# An antibody Fv against a Sphingomonadales DUF2188 domain-containing protein

Target sequence: MTKTLPPKLPHARYIVLHHDGAWKINLNNSYYGPFATQAAAVESATATARQASEGGYPASVLLMKGTEFETLWTSEAA

Starting Fv: VH: QVQLVQSGAEVKKPGASVKVSCKASGYTFIMFAIHWVRQAPGQGLEWMGYIETHNGEPKYNEKFKGKATMTSDTSASTAYMELSSLRSDDTAVYYCARELLEGYYMDYWGQGTTVTVSS VL: DIVMTQSPSTLSASVGDRVTITCKASQSVSRYLAWYQQKPGKAPKLLISDASYLRSGVPSRFSGSGSGTEFTLTISSLQPDDFATYFCQQHYNDTYTFGQGTKLEIK

Modelled complex:
Amino acid sequence: MTKTLPPKLPHARYIVLHHDGAWKINLNNSYYGPFATQAAAVESATATARQASEGGYPASVLLMKGTEFETLWTSEAA
Amino acid sequence: QVQLVQSGAEVKKPGASVKVSCKASGYTFIMFAIHWVRQAPGQGLEWMGYIETHNGEPKYNEKFKGKATMTSDTSASTAYMELSSLRSDDTAVYYCARELLEGYYMDYWGQGTTVTVSS
Amino acid sequence: DIVMTQSPSTLSASVGDRVTITCKASQSVSRYLAWYQQKPGKAPKLLISDASYLRSGVPSRFSGSGSGTEFTLTISSLQPDDFATYFCQQHYNDTYTFGQGTKLEIK
Repeated sequence: MTKTLPPKLPHARYIVLHHDGAWKINLNNSYYGPFATQAAAVESATATARQASEGGYPASVLLMKGTEFETLWTSEAA
Repeated sequence: QVQLVQSGAEVKKPGASVKVSCKASGYTFIMFAIHWVRQAPGQGLEWMGYIETHNGEPKYNEKFKGKATMTSDTSASTAYMELSSLRSDDTAVYYCARELLEGYYMDYWGQGTTVTVSS
Repeated sequence: DIVMTQSPSTLSASVGDRVTITCKASQSVSRYLAWYQQKPGKAPKLLISDASYLRSGVPSRFSGSGSGTEFTLTISSLQPDDFATYFCQQHYNDTYTFGQGTKLEIK
């Protein structure tokens, strides 16, 4: 019997945050990094999100500030 | 620009091992999985598995468990696949390919590495 | 195991023809299907993802359709550059299976 995994998320959210002393990107509860600066993490997240959008997956980049999120980029702005 | 450059052709005897490398450039290596796909002479494409580059965790096609070992070196932006106990039917072109972890499609491919196993 | 079966295995056609290649899955793969083009001595090139999403830089004469178990790749007006082998590939359920390929030859 083949088990069906949950569908992939319809919208890829790349969350840039400071975690365990380093800048990282969170995607689907996984952490990617470390990045030396916020700017480096944002640049990487945005470049990656654009590639996801080109593959047909709406995407956004969010910056986590405390308990709030700021949207830095989204494919849906078009 | 995204590029995957693989190591050169290999000729091996049965029973030997081979390690193929796949060096990535032009993107953030840890944000994309690396797949390995083989193509025997005159045959179709066969998925072998992938490695999640951010944590080094591989997933294998069951057919290749015990035959292939997939690793990565994030500091070198390079993925590796080692094939053990080579047989003549392991003769093929071996490709690496990039996949966005959310995307599940292989958008950029290496040029391929020909491995020839002959007695 | 999800088995992907392409038909036909070989297709002969002329420049200007409309051609259709089919791919059938042994069980539903939803819309998680890609099409690749491969020319001799070259790596495969991704043409279509998610059954119907045409990749950037791929000519608009290529289109894909289908969902579930049956998918088609269509070339509306065949050009000389299109003679190649075409593969479908499912990417459902964290598994990746290719069809056996369809060789498109000049008639």

In the starting complex, CDR-H1 lay across a target helix and the adjoining strands, with heavy-chain T28 hydrogen-bonded to target S44 and heavy-chain M31 against target Y14, I25, Y32 and T48. CDR-H3 reached target L27, Q51 and Y57, while CDR-L2 covered the end of the helix and the following loop, target G55 to Y57. Residues are numbered sequentially along each chain, without an antibody numbering scheme. All complexes were modelled, and every binding outcome is a prediction drawn from them, not a measurement.

## The heavy-chain loops and the rim around target Y57

Round 1 checked heavy-chain I30→L + L100→K + G103→S in silico, and it looked like a large downgrade. Heavy-chain I30 had rested on target G33 and F35, heavy-chain L100 had grazed target A52, and the backbone of heavy-chain G103 had hydrogen-bonded to target Y57. The variant could not be placed reliably, so the loss could not be traced to any one replacement.

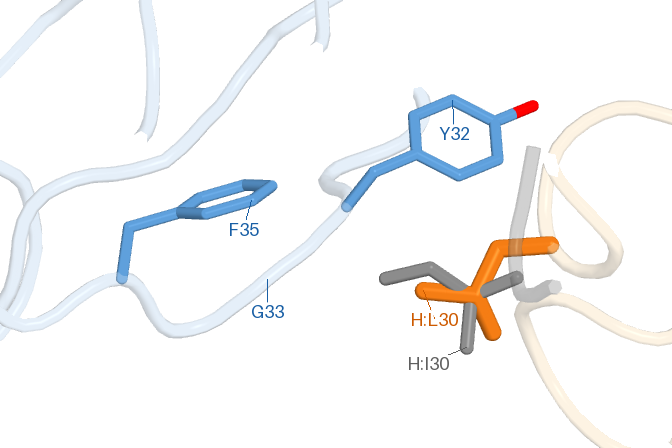
Heavy-chain I30→L, with the old side chain in gray, the new one in orange and target Y32, G33 and F35 in blue. These views use one predicted model apiece and draw its polar contacts as dashes; the discussion ignores those that don't recur across predictions.

In round 2, the predicted verdict on heavy-chain M31→V + light-chain Y32→M was much weaker binding. No dependable complex emerged. The light-chain tyrosine had made no lasting contact, whereas the heavy-chain methionine had spanned target Y14, I25, Y32 and T48. A short, branched valine plausibly could not reach across that largely hydrophobic patch, although it was not tested alone.

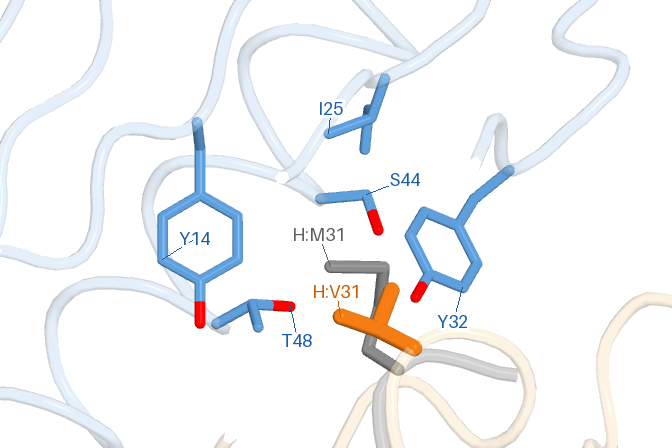
Heavy-chain M31→V beside target Y14, I25, Y32 and T48.

The affinity of the round 3 variant, heavy-chain L100→A + light-chain R55→N, was estimated to be far below that of the running best. The leucine had lightly touched target A52, and the arginine had lain against target G55. Both replacements shortened side chains near the end of the helix, but with no credible pose, these modest contacts left the size of the drop unexplained.

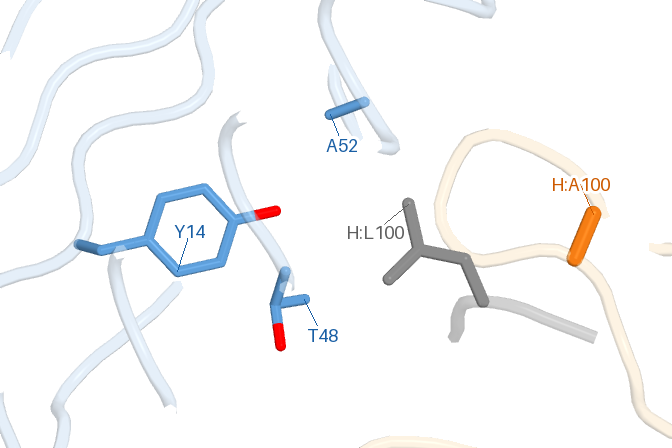
Heavy-chain L100→A near target Y14, T48 and A52.

Modelled in round 4, heavy-chain R98→F + heavy-chain G103→V + light-chain D50→R appeared to be a downgrade. Phenylalanine gave up the hydrogen bond to target Q51, while valine kept the backbone bond to target Y57 and added packing there. The light-chain arginine lay on target G56 and Y57, bonding to the G56 backbone in place of Y57. The Fv shifted, and heavy-chain T28 and F32 lost their packing on the helix. New contacts with target A47 and Q51 apparently did not compensate.

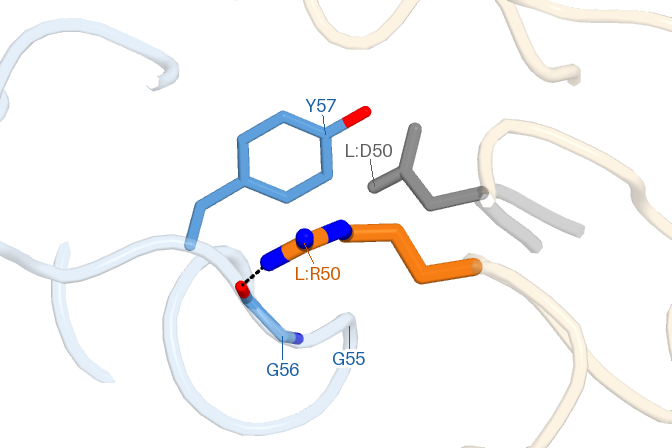
Light-chain D50→R beside target G55, G56 and Y57.

## The light-chain loops and CDR-H3

For light-chain Y92→F in round 5, the computed verdict was that binding held steady. Neither ring made a persistent target contact, which suggested that the hydroxyl mattered little at this stage. The hydrogen bond from light-chain D50 to target Y57 disappeared without evident cost. The starting design remained the running best.

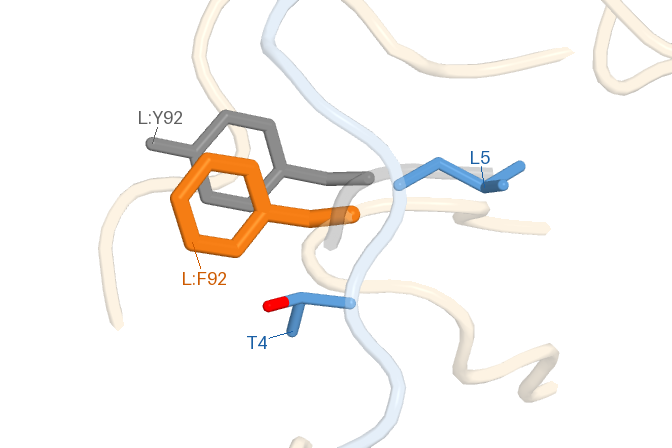
Light-chain Y92→F near target T4 and L5.

In round 6, heavy-chain L101→H + light-chain Y53→R + light-chain R55→Y gave a higher estimated affinity than the running best. The histidine packed against target L27, where leucine had found no steady partner. Light-chain R53 kept the contact with target G56 but not G55, which light-chain Y55 still covered. Because the pose also moved, the gain could not be assigned to one residue. All three replacements were carried forward.

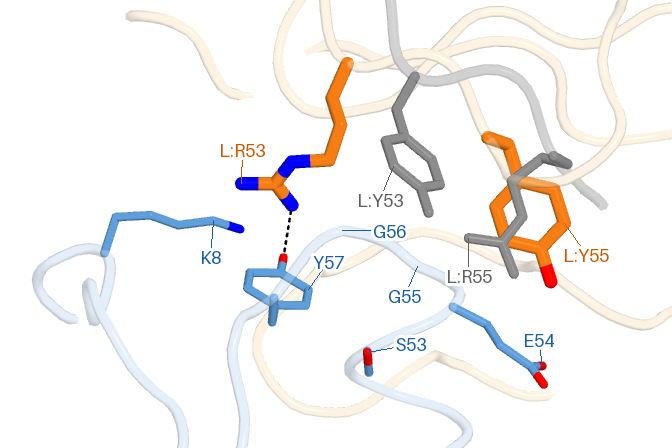
Light-chain Y53→R + R55→Y near target K8 and S53 to Y57.

Round 7 tested heavy-chain Y27→Q + E99→N computationally, and the pair looked like a severe downgrade. Heavy-chain Y27 had only brushed target Q51, but heavy-chain E99 had formed a salt bridge with target K3, which neutral asparagine cannot reproduce. Losing that charge, or an aromatic ring that may have supported CDR-H1, could explain why no convincing complex formed.

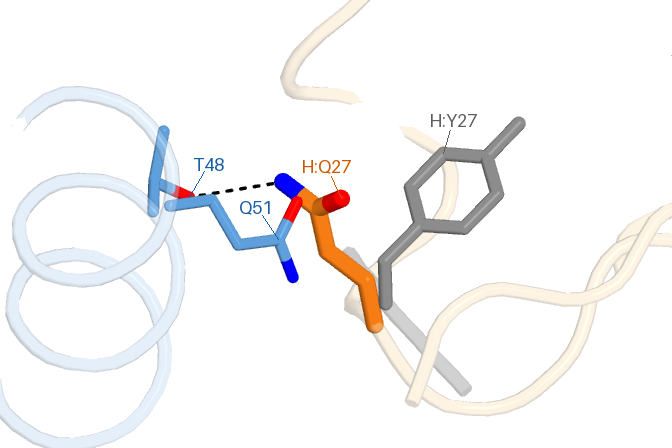
Heavy-chain Y27→Q near target T48 and Q51.

The verdict on heavy-chain H101→V in round 8 was essentially unchanged predicted binding. Valine only skimmed target L27 and Y32, and heavy-chain Y105 lost its hydrogen bond to the target G55 backbone. The histidine's packing on target L27 therefore seemed to contribute little in this setting. The running best kept its histidine.

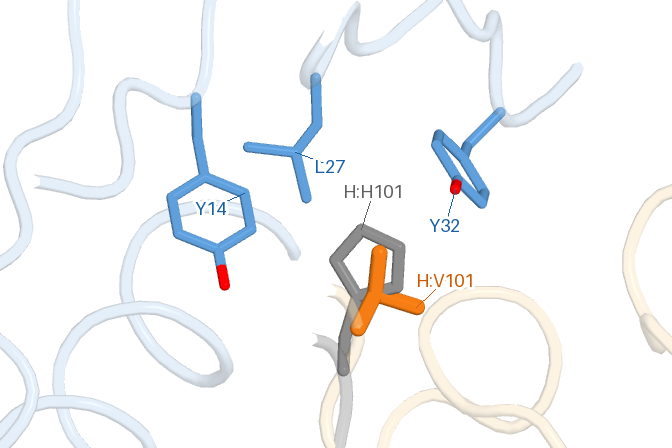
Heavy-chain H101→V beside target Y14, L27 and Y32.

With heavy-chain Y105→F + light-chain Y55→R in round 9, affinity was estimated to exceed that of the running best. Without its hydroxyl, the heavy-chain ring exchanged a hydrogen bond to the target G55 backbone for packing against target Y57. The restored light-chain arginine made no stable contact, whereas tyrosine had covered target G55. Ring-to-ring packing was a plausible, though unisolated, source of the gain. Both replacements were kept.

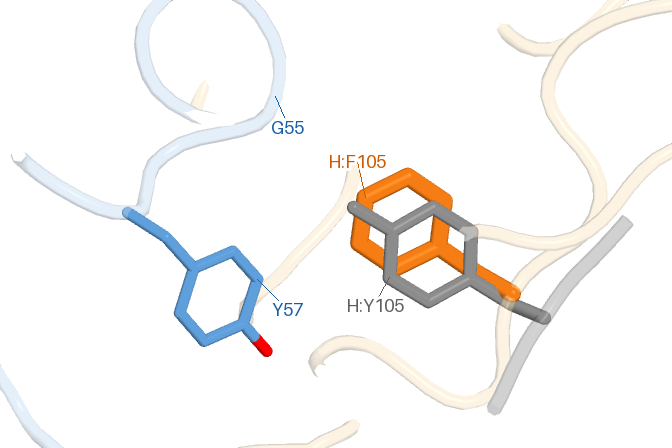
Heavy-chain Y105→F beside target G55 and Y57.

## CDR-H1 and CDR-L3

Checked in silico in round 10, heavy-chain F32→S looked like a major downgrade. Phenylalanine had lain across target T48 and Q51, about a helical turn apart, and serine held neither. Heavy-chain L100 gained packing on target Q51 without rescuing the design. This single replacement gave direct evidence that the position needed a side chain large enough to cover the helix face.

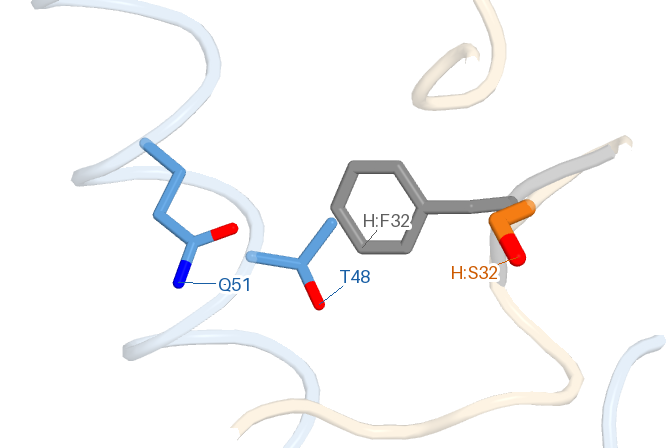
Heavy-chain F32→S beside target T48 and Q51.

In round 11, the verdict on heavy-chain F32→Y + light-chain T95→L was improved binding in the model. Tyrosine preserved the ring contact with target T48 and hydrogen-bonded to target Q51, while leucine reached target T2, which threonine had not. Elsewhere, heavy-chain H101 bonded to target Y32, the heavy-chain G103 backbone bonded to target K8, and heavy-chain Y104 settled against target L5. Either replacement could have driven the gain, and both entered the running best.

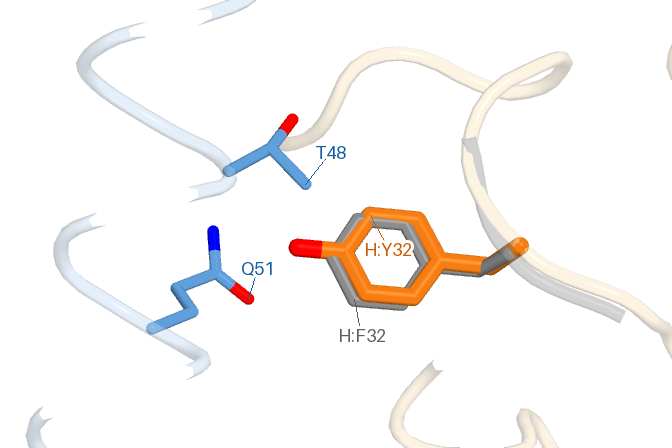
Heavy-chain F32→Y beside target T48 and Q51.

The light-chain H91→Y variant of round 12 had a higher estimated affinity than the running best. Histidine had hydrogen-bonded to target K8, whereas tyrosine only grazed target L5 and K8. Packing was also lost between heavy-chain Y104 and target P6, and between light-chain D50 and target Y57. The contacts did not explain the improvement. The tyrosine was carried forward.

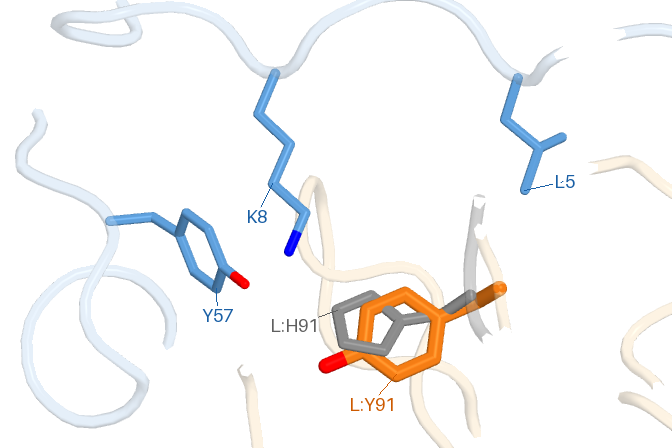
Light-chain H91→Y near target L5, K8 and Y57.

Round 13 modelled heavy-chain M31→I + light-chain D50→Y + light-chain R53→L, which appeared to be a steep downgrade. No reliable pose was found. Light-chain D50 had formed a salt bridge with target K8 and a hydrogen bond with target Y57, and light-chain R53 had bonded to the target E54 backbone while covering G55 and G56. The variant removed both charges and again put a β-branched residue at the patch around target Y14 and I25. Any of these changes could have been responsible.

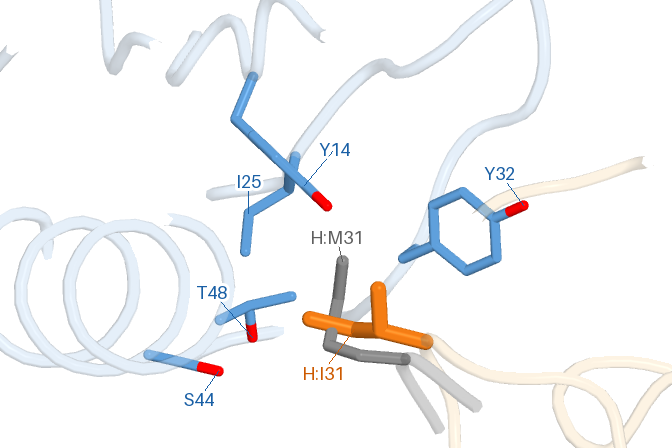
Heavy-chain M31→I beside target Y14, I25, Y32 and T48.

## CDR-H3 and its neighbouring loops

For heavy-chain H101→S + Y104→M in round 14, the predicted verdict was sharply worsened binding. By then the histidine hydrogen-bonded to target Y14 and Y32 and packed against target Y14, L27 and T48. The tyrosine lay on target L5 and K8 and bonded to the P6 backbone. In a shifted pose, both new residues rested on target Y57 instead, and heavy-chain F105 and light-chain D50 lost their respective packing and hydrogen bond there. The two rings had probably helped to position the loop.

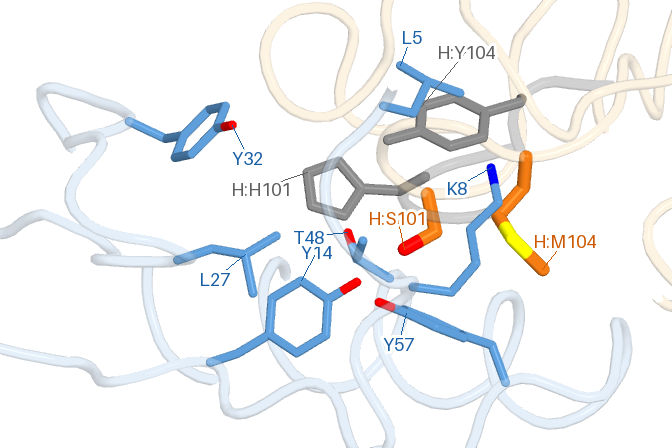
Heavy-chain H101→S + Y104→M among target L5, K8, Y14, L27, Y32 and Y57.

Affinity in round 15, with heavy-chain L100→Q + light-chain Y96→F, was estimated to fall far short of the running best. Leucine had nestled among target Q51, A52, G55 and Y57, while glutamine made only glancing contact with target K8 and Q51. Heavy-chain H101 also lost its bond to target Y32 and its packing on T48, and new polar contacts elsewhere did not offset the losses. Since the light-chain ring still met target L5, the polar glutamine was the likelier cause.

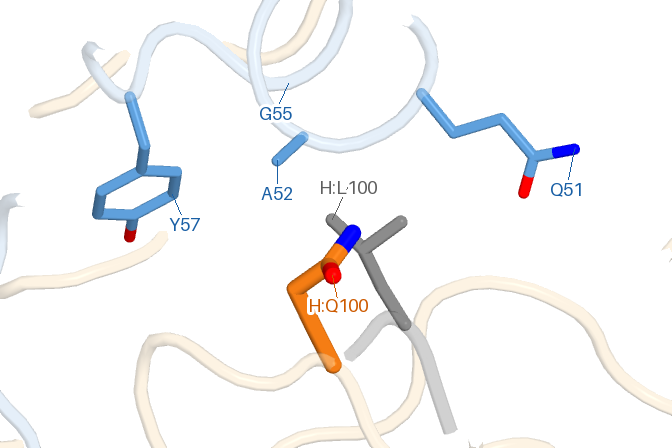
Heavy-chain L100→Q beside target Q51, A52, G55 and Y57.

Light-chain Y96→D, checked in silico in round 16, looked like a downgrade. Aspartate lost the ring's contact with target L5, although light-chain D94 took up packing there. Hydrogen bonds to the target backbone at K3, P6 and E54 also disappeared. A small, charged side chain was presumably a poor partner for the target leucine.

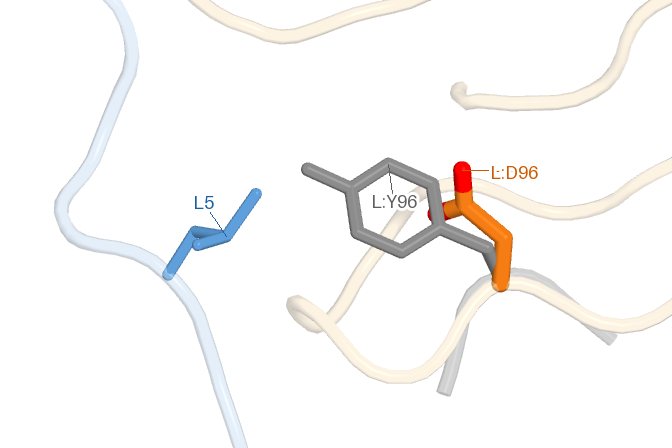
Light-chain Y96→D beside target L5.

In round 17, the computed verdict on heavy-chain L100→Y + G103→V was much poorer binding. Locally the contacts looked favorable: tyrosine bonded to the backbone of target Q51 and A52, and valine packed against target K8 and Y57. However, heavy-chain Y104 lost its bond to target P6, and light-chain R53 lost its hold on target E54 and G55. The added bulk may have displaced these neighbours.

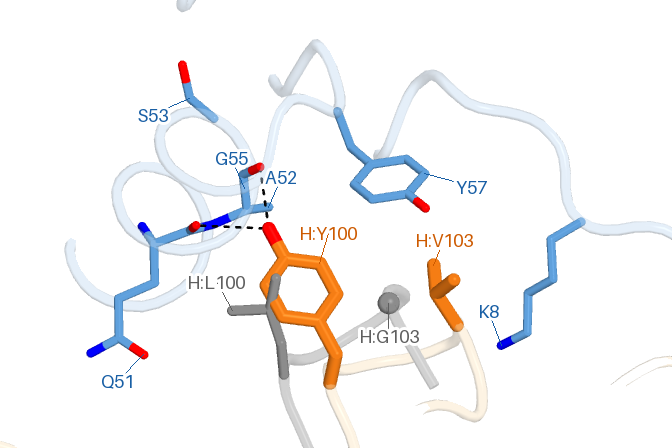
Heavy-chain L100→Y + G103→V among target K8, Q51, A52, G55 and Y57.

The round 18 variant, heavy-chain Y32→F + H101→L, was estimated to have lower affinity than the running best. These reversions kept packing on target T48 and L27, respectively, but gave up the hydrogen bonds to target Q51, Y14 and Y32, along with the histidine's broader packing. The polar groups appeared useful at this stage, although the earlier tolerance of valine cautioned against crediting histidine alone.

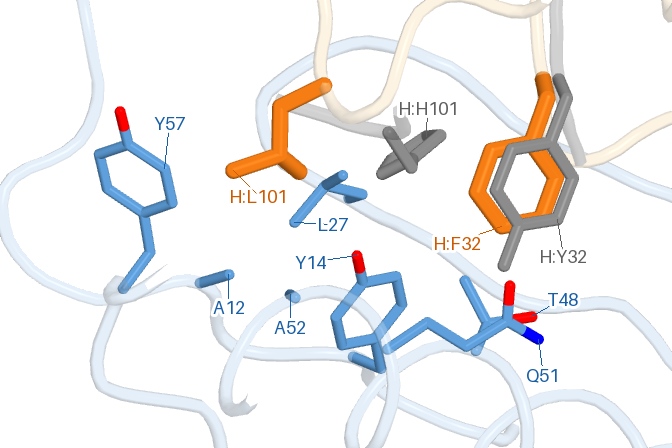
Heavy-chain Y32→F + H101→L among target Y14, L27, T48 and Q51.

## The interface as a whole

The best design was that of round 12, predicted to bind far better than the start through a confidently modelled interface. It carried heavy-chain F32→Y + L101→H + Y105→F and light-chain Y53→R + H91→Y + T95→L.

Final Fv: VH: QVQLVQSGAEVKKPGASVKVSCKASGYTFIMYAIHWVRQAPGQGLEWMGYIETHNGEPKYNEKFKGKATMTSDTSASTAYMELSSLRSDDTAVYYCARELHEGYFMDYWGQGTTVTVSS VL: DIVMTQSPSTLSASVGDRVTITCKASQSVSRYLAWYQQKPGKAPKLLISDASRLRSGVPSRFSGSGSGTEFTLTISSLQPDDFATYFCQQYYNDLYTFGQGTKLEIK

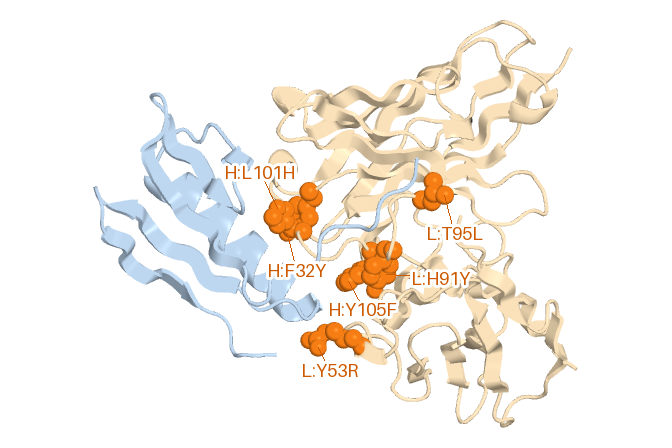
The final complex, with the target in pale blue, the Fv in pale orange and side chains that differ from the start as orange spheres.

On the target helix and strands, the predictions favored a long, flexible methionine at heavy-chain 31 and an aromatic ring at heavy-chain 32, where tyrosine could also bond to target Q51. In CDR-H3, they favored a medium-sized hydrophobic residue at 100, glycine at 103, and aromatic rings at 104 and 105 facing target L5 and Y57. Histidine at heavy-chain 101 suited the nearby target tyrosines, though valine had matched it in an earlier design.

In the light chain, the favored design set D50 against target K8 and Y57, R53 at the end of the helix, and L95 and Y96 along the target's N-terminal segment. Tyrosine was preferred at light-chain 91 for reasons the contacts did not reveal.

The predictions argued most directly against serine at heavy-chain 32 and aspartate at light-chain 96. With less certainty, because the replacements came in groups, they disfavored β-branching at heavy-chain 31, small, polar or bulky residues at heavy-chain 100, added side chains at heavy-chain 103, and loss of the acids at heavy-chain 99 and light-chain 50.